# Side-chain substitutions in a minibinder against the antitoxin HipB

A methionine on a β-strand of the Escherichia coli antitoxin HipB lay at the heart of the site, touched by the strand and both helices of a 72-residue minibinder. All structures and binding effects described here were model predictions, and experiments might show something different.

Target sequence: MMSFQKIYSPTQLANAMKLVRQQNGWTQSELAKKIGIKQATISNFENNPDNTTLTTFFKILQSLELSMTLCDAKNASPESTEQQNLEW

Starting binder: SEAVLIIAPPATPPASEAERRRREAEMIWRVYKVATRIPPTASPEMRRLLEYLIRLFGDFAEEYERYRRRNQ

Structure prediction before any mutation:
């Protein structure tokens, strides 16, 4: 379904997660109901991620069935999200 | 060398909520360690992302590190 996405900014992070939601055909309401948060909370994250709490961020990430990591751009691959070399 | 944030489905879904939380804590710690060493050559946008992650994760990463030391 979804290949990995390289993220270089907070705005790109929010947009990438929104894209995953849209590509799976999920509405903000469906995700919110699934993880027990308000639709508006998801909308606010997608439009203004700077104010999002850690708890909200991980709930949204969980609802999208995603994980996140940092790695060297030369070594980035889909397999690396679980066991990452985070050295620069 | 340039860092990149990756989001993707995990290779193995966590078997339990406890496993999911362990993976989250470990990921936060790894991100915090990398982000605190922002290279001088990082682009302004990458620097902003790493600073965002430090703010978002920082208190939790410090709490997790204290937990790890206590249990080693």
């Amino acid at each position: 379904m979804m290949s990995f996405q390289k993220i270089y900014s907070p705005t790109q992070l929010a947009n990438a997660m929104k894209l995953v939601r849209q590509q799976n055909g999920w509405t903000q309401s469906e995700l919110a109901k699934k993880i027990g948060i308000k639709q508006a909370t998801i909308s606010n994250f997608e439009n203004n991620p700077d104010n999002t709490t850690l708890t909200t961020f991980f709930k949204i990430l969980q609802s999208l069935e995603l994980s996140m990591t940092l790695c060297d751009a030369k070594n980035a691959s889909p397999e690396s999200t679980e066991q990452q070399n985070l050295e620069w | 060398s340039e860092a990149v944030l990756i989001i993707a489905p995990p290779a193995t879904p966590p078997a339990s909520e406890a496993e999911r939380r362990r993976r989250e804590a470990e990921m936060i710690w790894r991100v915090y360690k990398v982000a605190t060493r922002i290279p001088p050559t990082a682009s302004p946008e990458m620097r902003r992302l790493l600073e965002y992650l430090i703010r978002l994760f920082g208190d939790f990463a410090e709490e997790y590190e204290r937990y790890r030391r206590r249990n080693q």

That methionine was target M68. The binder's strand paired with target S67 to C71, helix 1 crossed target F58 and L70, and helix 2 reached from target Y8 to L54. Each trial altered the parent sequence, meaning the best design up to that point.

## Trial 1: R20→I

Substituting R20→I in binder helix 1 left predicted binding about the same, and the parent sequence stayed. Arginine had hydrogen-bonded to target Q62 and rested against it. Isoleucine kept only the packing, which suggested that the hydrogen bond contributed little.

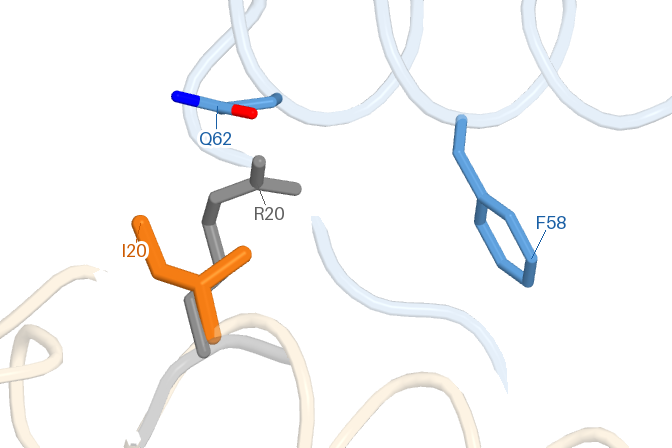
Binder R20→I, with the old side chain in gray, the new one in orange, and target F58 and Q62 in blue. These views use one predicted model apiece and draw its polar contacts as dashes; some don't hold up in repeat predictions, and the text doesn't count them.

## Trial 2: V4→E, S16→G and M27→N

The combination of V4→E, S16→G and M27→N was predicted to bind better and became the parent sequence. On the binder strand, E4 kept valine's backbone bond to target C71 but gave up its packing against K6, C71 and A73. In helix 1, N27 replaced methionine's nonpolar contacts with target F58 and M68 with a hydrogen bond to the M68 backbone. Loop position 16 had no lasting contact before or after. No single substitution could be credited.

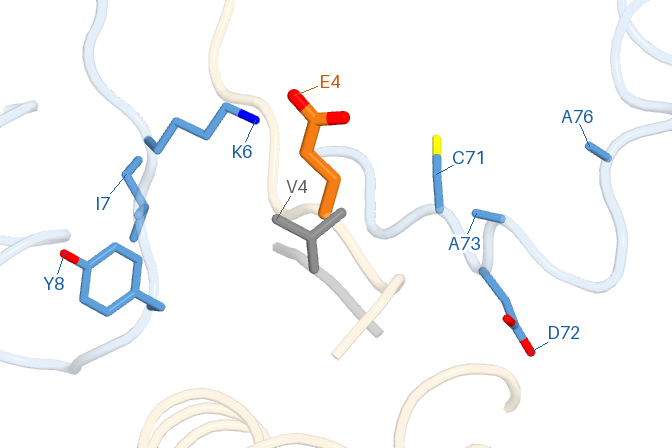
Binder V4→E near target K6, C71 and A73.

## Trial 3: A3→T, V31→L and M46→L

With A3→T, V31→L and M46→L, the binder underperformed severely in silico, and the set was discarded. Binder A3 had grazed the target strand, V31 in helix 1 had met target M68 and L70, and M46 in helix 2 had touched target Y8. The variant could not be placed reliably, so crowding by the larger L31 was only one possible cause.

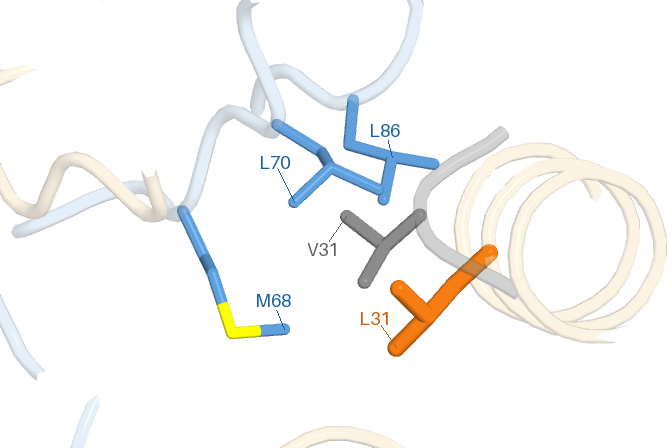
Binder V31→L with target M68, L70 and L86.

## Trial 4: E4→L

E4→L was predicted to impair binding and was not kept. Leucine preserved the strand's backbone bond to target C71 and added packing against target F4, K6 and A73, so the contacts did not explain the loss. Glutamate's negative charge may have suited the neighborhood of target K6 better than a hydrocarbon did.

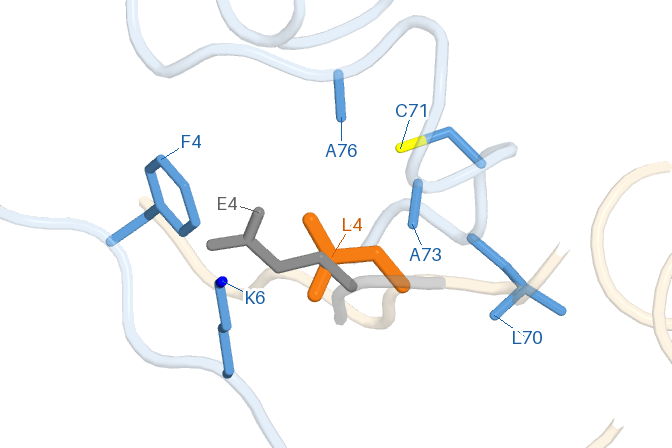
Binder E4→L among target F4, K6, C71 and A73.

## Trial 5: V34→I

The model found the V34→I variant about as likely to bind as the parent sequence, which was retained. In helix 1, isoleucine stayed against target L70 and also reached D72. An extra methyl group beside a charged residue probably offered little.

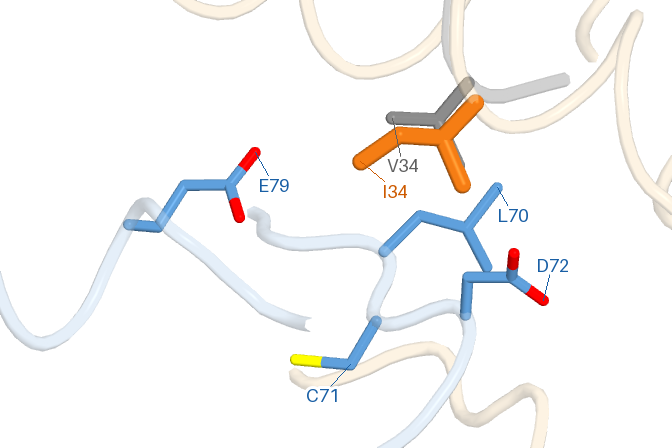
Binder V34→I beside target L70 and D72.

## Trial 6: L53→I

L53→I in helix 2 made no clear difference in silico and was set aside. Leucine had only brushed target M68 and L70, and isoleucine made no consistent contact. There was apparently little interaction here to lose.

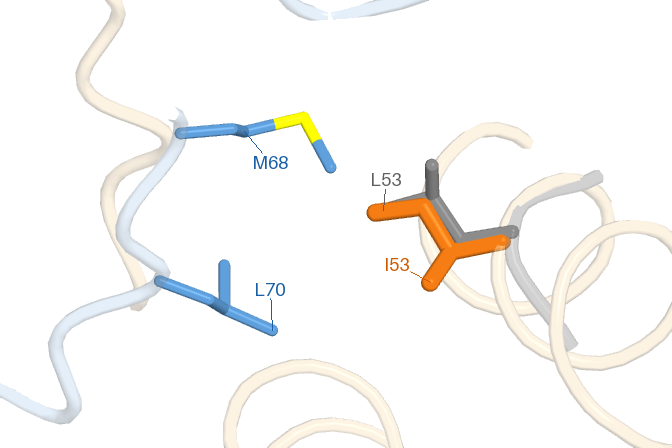
Binder L53→I with target M68 and L70.

## Trial 7: E4→W, A8→V and V34→Y

Together, E4→W, A8→V and V34→Y were predicted to worsen binding and were dropped. Binder W4 spread over target K6 and C71 to A73, while Y34 added target W88. Binder V8 reached target F4 and stayed paired with S67, but lost a further hydrogen bond to that serine. This loss, or removal of the charge at position 4, may have outweighed the new packing.

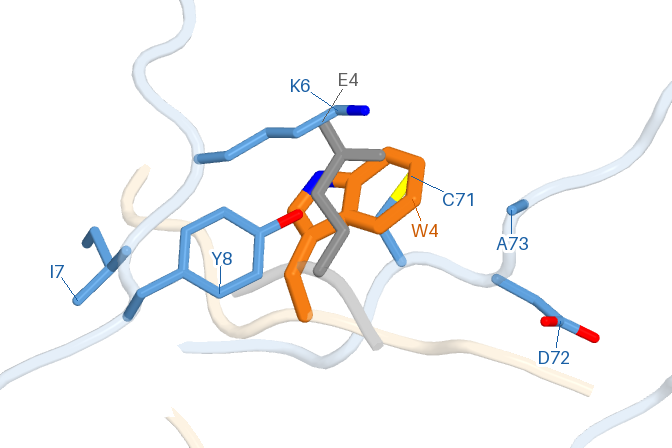
Binder E4→W near target K6, C71, D72 and A73.

## Trial 8: L5→Y

By the model, L5→Y made the design far less likely to bind, so leucine stayed. From the binder strand, it had nestled among target I7, L13, M68 and L70. Tyrosine yielded no dependable bound structure, plausibly because this hydrophobic pocket could not accommodate a long ring tipped with a hydroxyl.

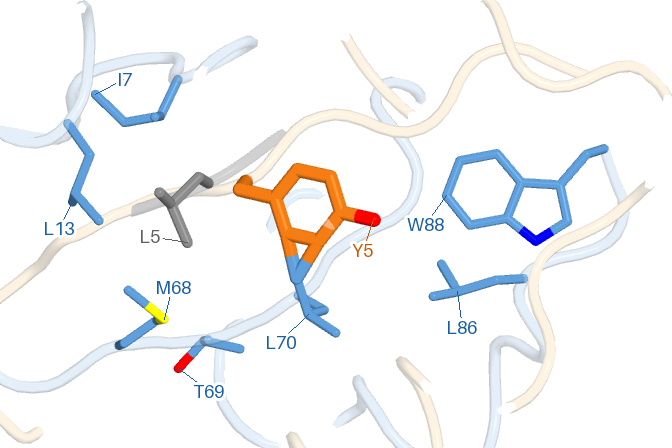
Binder L5→Y amid target I7, L13, M68 and L70.

## Trial 9: N27→Q

The N27→Q variant outperformed the parent sequence in silico and replaced it. Glutamine kept the hydrogen bond to the target M68 backbone and added packing against target F58 and S67. Its extra methylene probably let it fill more space while still presenting an amide to the strand. Elsewhere, binder E4 gained a salt bridge with target K6.

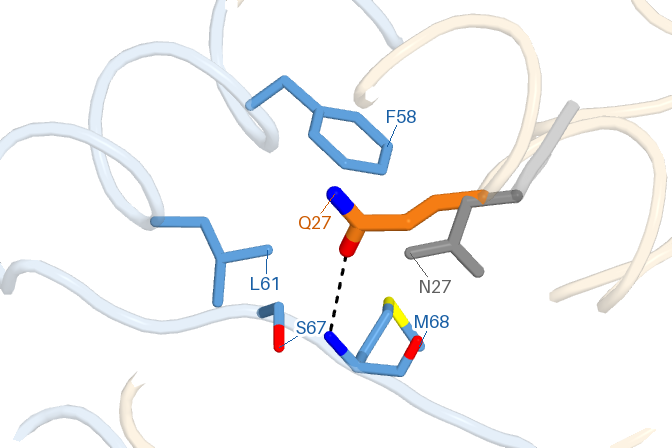
Binder N27→Q with target F58, S67 and M68.

## Trial 10: M46→V

M46→V in helix 2 slightly impaired predicted binding and was not adopted. Valine still touched target Y8, but binder L49 lost contact with target S9 and P10, as did binder L50 with target L70. The shorter, β-branched side chain may have changed how the helix sat.

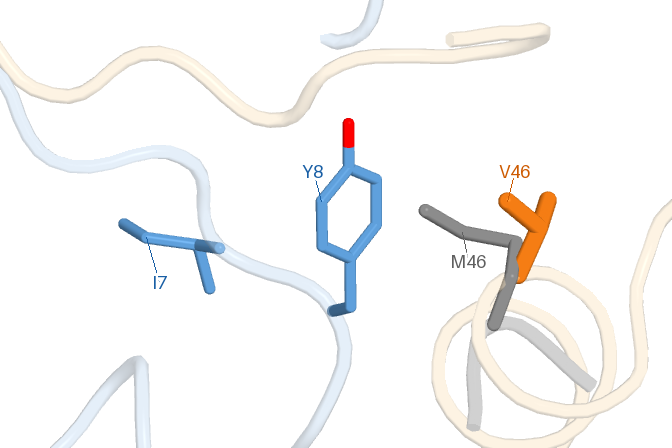
Binder M46→V beside target I7 and Y8.

## Trial 11: Q27→A

With Q27→A, the binder was predicted to bind far worse, and glutamine was retained. Alanine made only glancing contact with target M68, losing the hydrogen bond to its backbone and the packing against target F58 and S67. A methyl group seemed unable to link helix 1 to the target strand as the amide had.

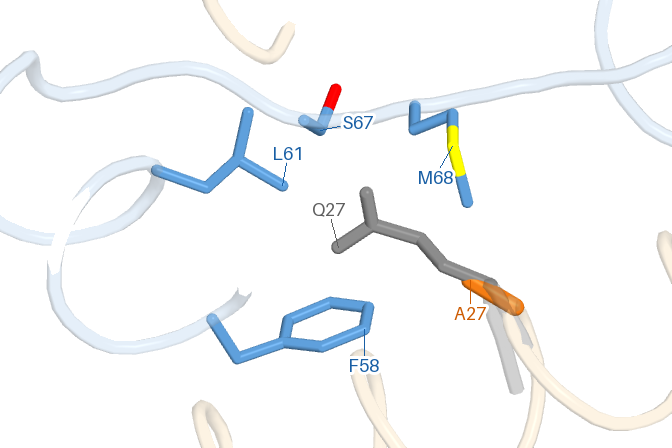
Binder Q27→A near target F58, S67 and M68.

## Trial 12: E24→Q, V34→I and Y52→F

A variant carrying E24→Q, V34→I and Y52→F performed much like the parent sequence in silico and did not replace it. Binder Q24 remained on target F58, and I34 again reached target D72. In helix 2, F52 lacked the hydroxyl that had bonded to the target P49 backbone, but lay against target P10, D50 and T52. That bond appeared dispensable, although the substitutions could have offset one another.

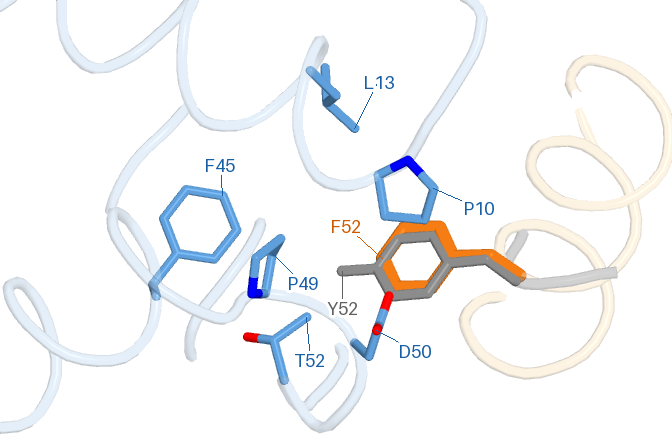
Binder Y52→F among target P10, P49, D50 and T52.

## Trial 13: E45→N

E45→N was predicted to improve binding slightly and entered the parent sequence. Both side chains, near the start of helix 2, leaned on target Y8, so the contacts did not account for the gain. A neutral amide may have been easier than a carboxylate to hold beside the aromatic ring.

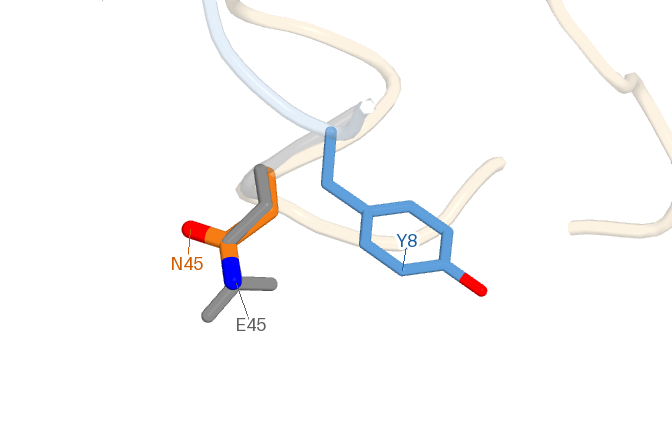
Binder E45→N next to target Y8.

## Trial 14: L49→I

Predicted binding hardly moved with L49→I, and leucine was kept. Both isomers covered target I7 to P10 from helix 2. Isoleucine added a backbone bond with target Y8 and touched target L13, but binder L5 lost its own contact with L13, perhaps making this an even trade.

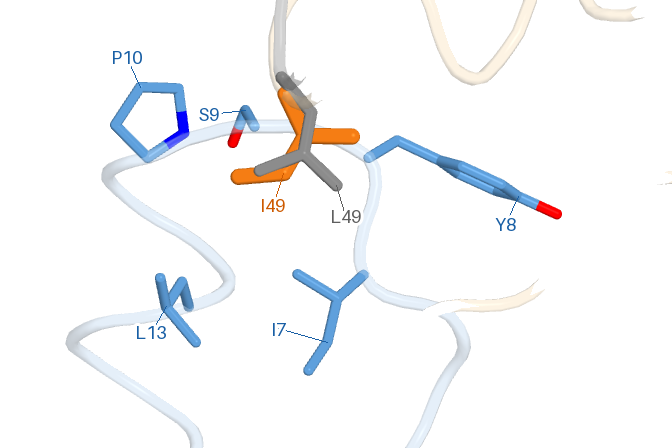
Binder L49→I along target I7, Y8, S9, P10 and L13.

## Trial 15: P9→Y, P10→H and L56→W

Introducing P9→Y, P10→H and L56→W made binding far less likely by the model, and none was carried forward. Both binder loop prolines had rested on target L66, while L56 in helix 2 had fitted against target T53, L54 and F57. No trustworthy placement emerged for the variant. A loosened loop or an oversized tryptophan could have been responsible, but the trial did not separate them.

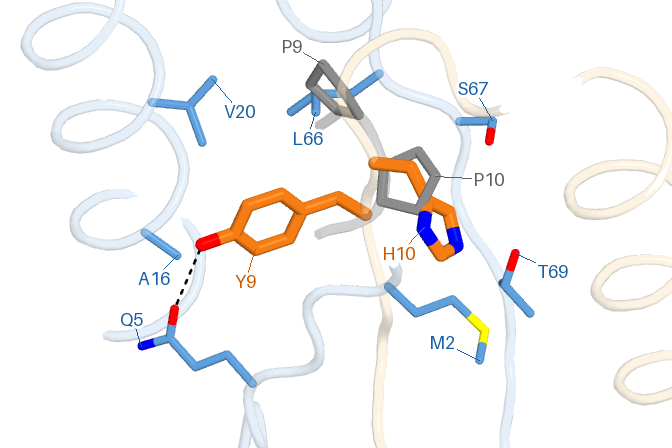
Binder P9→Y and P10→H near target M2, L66 and S67, with the old binder laid onto the new pose.

## Trial 16: E24→K

The charge reversal E24→K in helix 1 was roughly neutral in silico, leaving the parent sequence in place. Lysine lay against target F58, as glutamate and glutamine had. The contact probably relied on the methylenes common to all three, with charge mattering little.

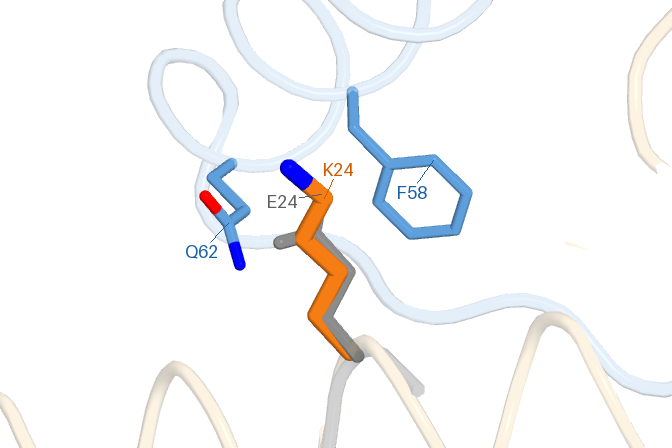
Binder E24→K with target F58 and Q62.

## Trial 17: Q27→N, V34→E and F57→M

Q27→N, V34→E and F57→M were together predicted to impair binding greatly and were rejected. Binder N27 still bonded to the target M68 backbone, while E34 put a charge against hydrophobic target L70. Binder F57 in helix 2 had touched target L54, F57, F58 and M68, whereas methionine reached only target F57. Asparagine had already trailed glutamine at position 27, but each substitution could have contributed.

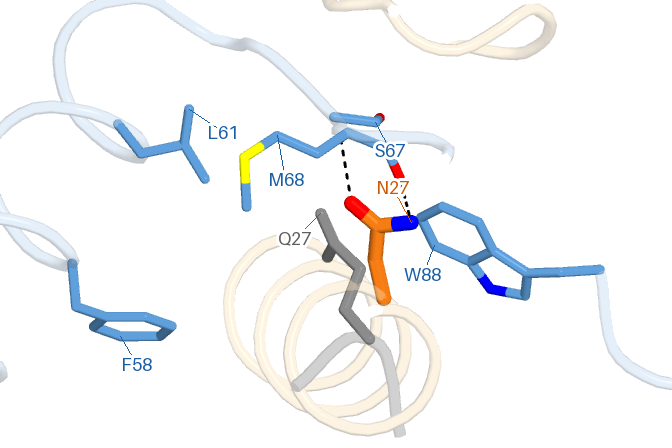
Binder Q27→N near target F58, S67, M68 and W88.

## Trial 18: R37→H

R37→H had no appreciable effect on predicted binding, so arginine remained. It had only skimmed target N75, and histidine found no steady partner, consistent with a position at the rim of the interface.

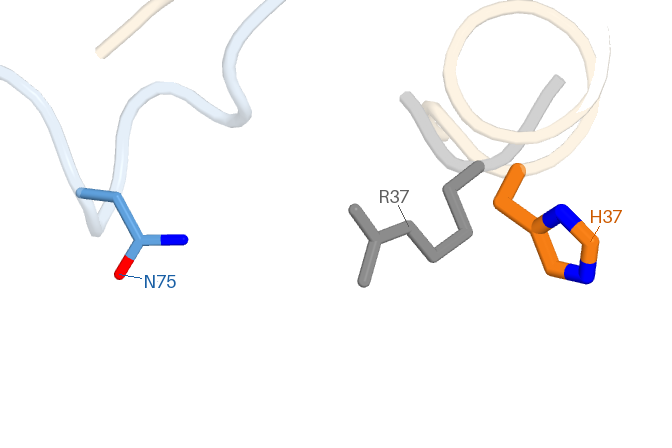
Binder R37→H beside target N75.

## The design with V4→E, S16→G, M27→Q and E45→N

The best design overall came from trial 13 and carried these four substitutions. It was predicted to bind far better than the starting binder, with moderate confidence in the modelled interface.

Final binder: SEAELIIAPPATPPAGEAERRRREAEQIWRVYKVATRIPPTASPNMRRLLEYLIRLFGDFAEEYERYRRRNQ

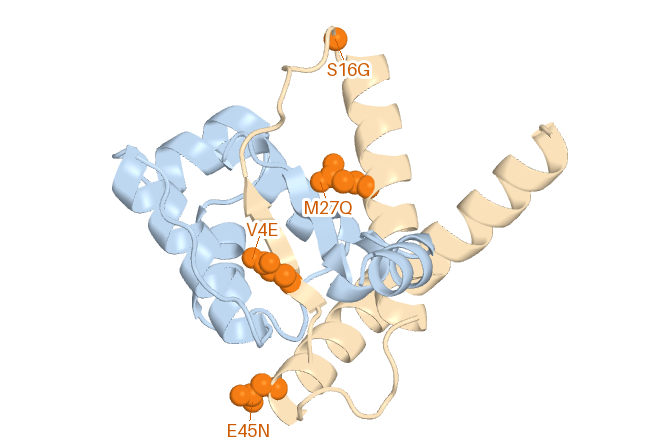
The final complex, with the target in pale blue, the binder in pale orange, and side chains that differ from the start as orange spheres.

## What the predictions favored against HipB

The predictions favored a binder strand paired through positions 4, 6 and 8 with target C71, T69 and S67, surrounded by fitted hydrophobic side chains. Binder L5 filled the pocket beside target M68, V31 and V34 covered target L70, and L49 lay along target I7 to P10. Binder I28, L56 and F57 met the target helix around L54, and the loop prolines covered target L66, although none of these was tested alone.

The clearest polar preference was glutamine at binder position 27, which combined packing with a hydrogen bond to the target M68 backbone. Glutamate was favored over leucine at position 4. More weakly, asparagine was favored over glutamate at 45 and methionine over valine at 46. Positions 20, 24 and 37 tolerated changes in charge, and 34, 49 and 53 accepted isoleucine.

The predictions argued most directly against tyrosine at position 5 and alanine at 27. They also disfavored the combinations that enlarged V31, enlarged L56 while replacing the prolines, or charged position 34 while removing the ring at 57. Added contacts alone were a poor guide to predicted binding.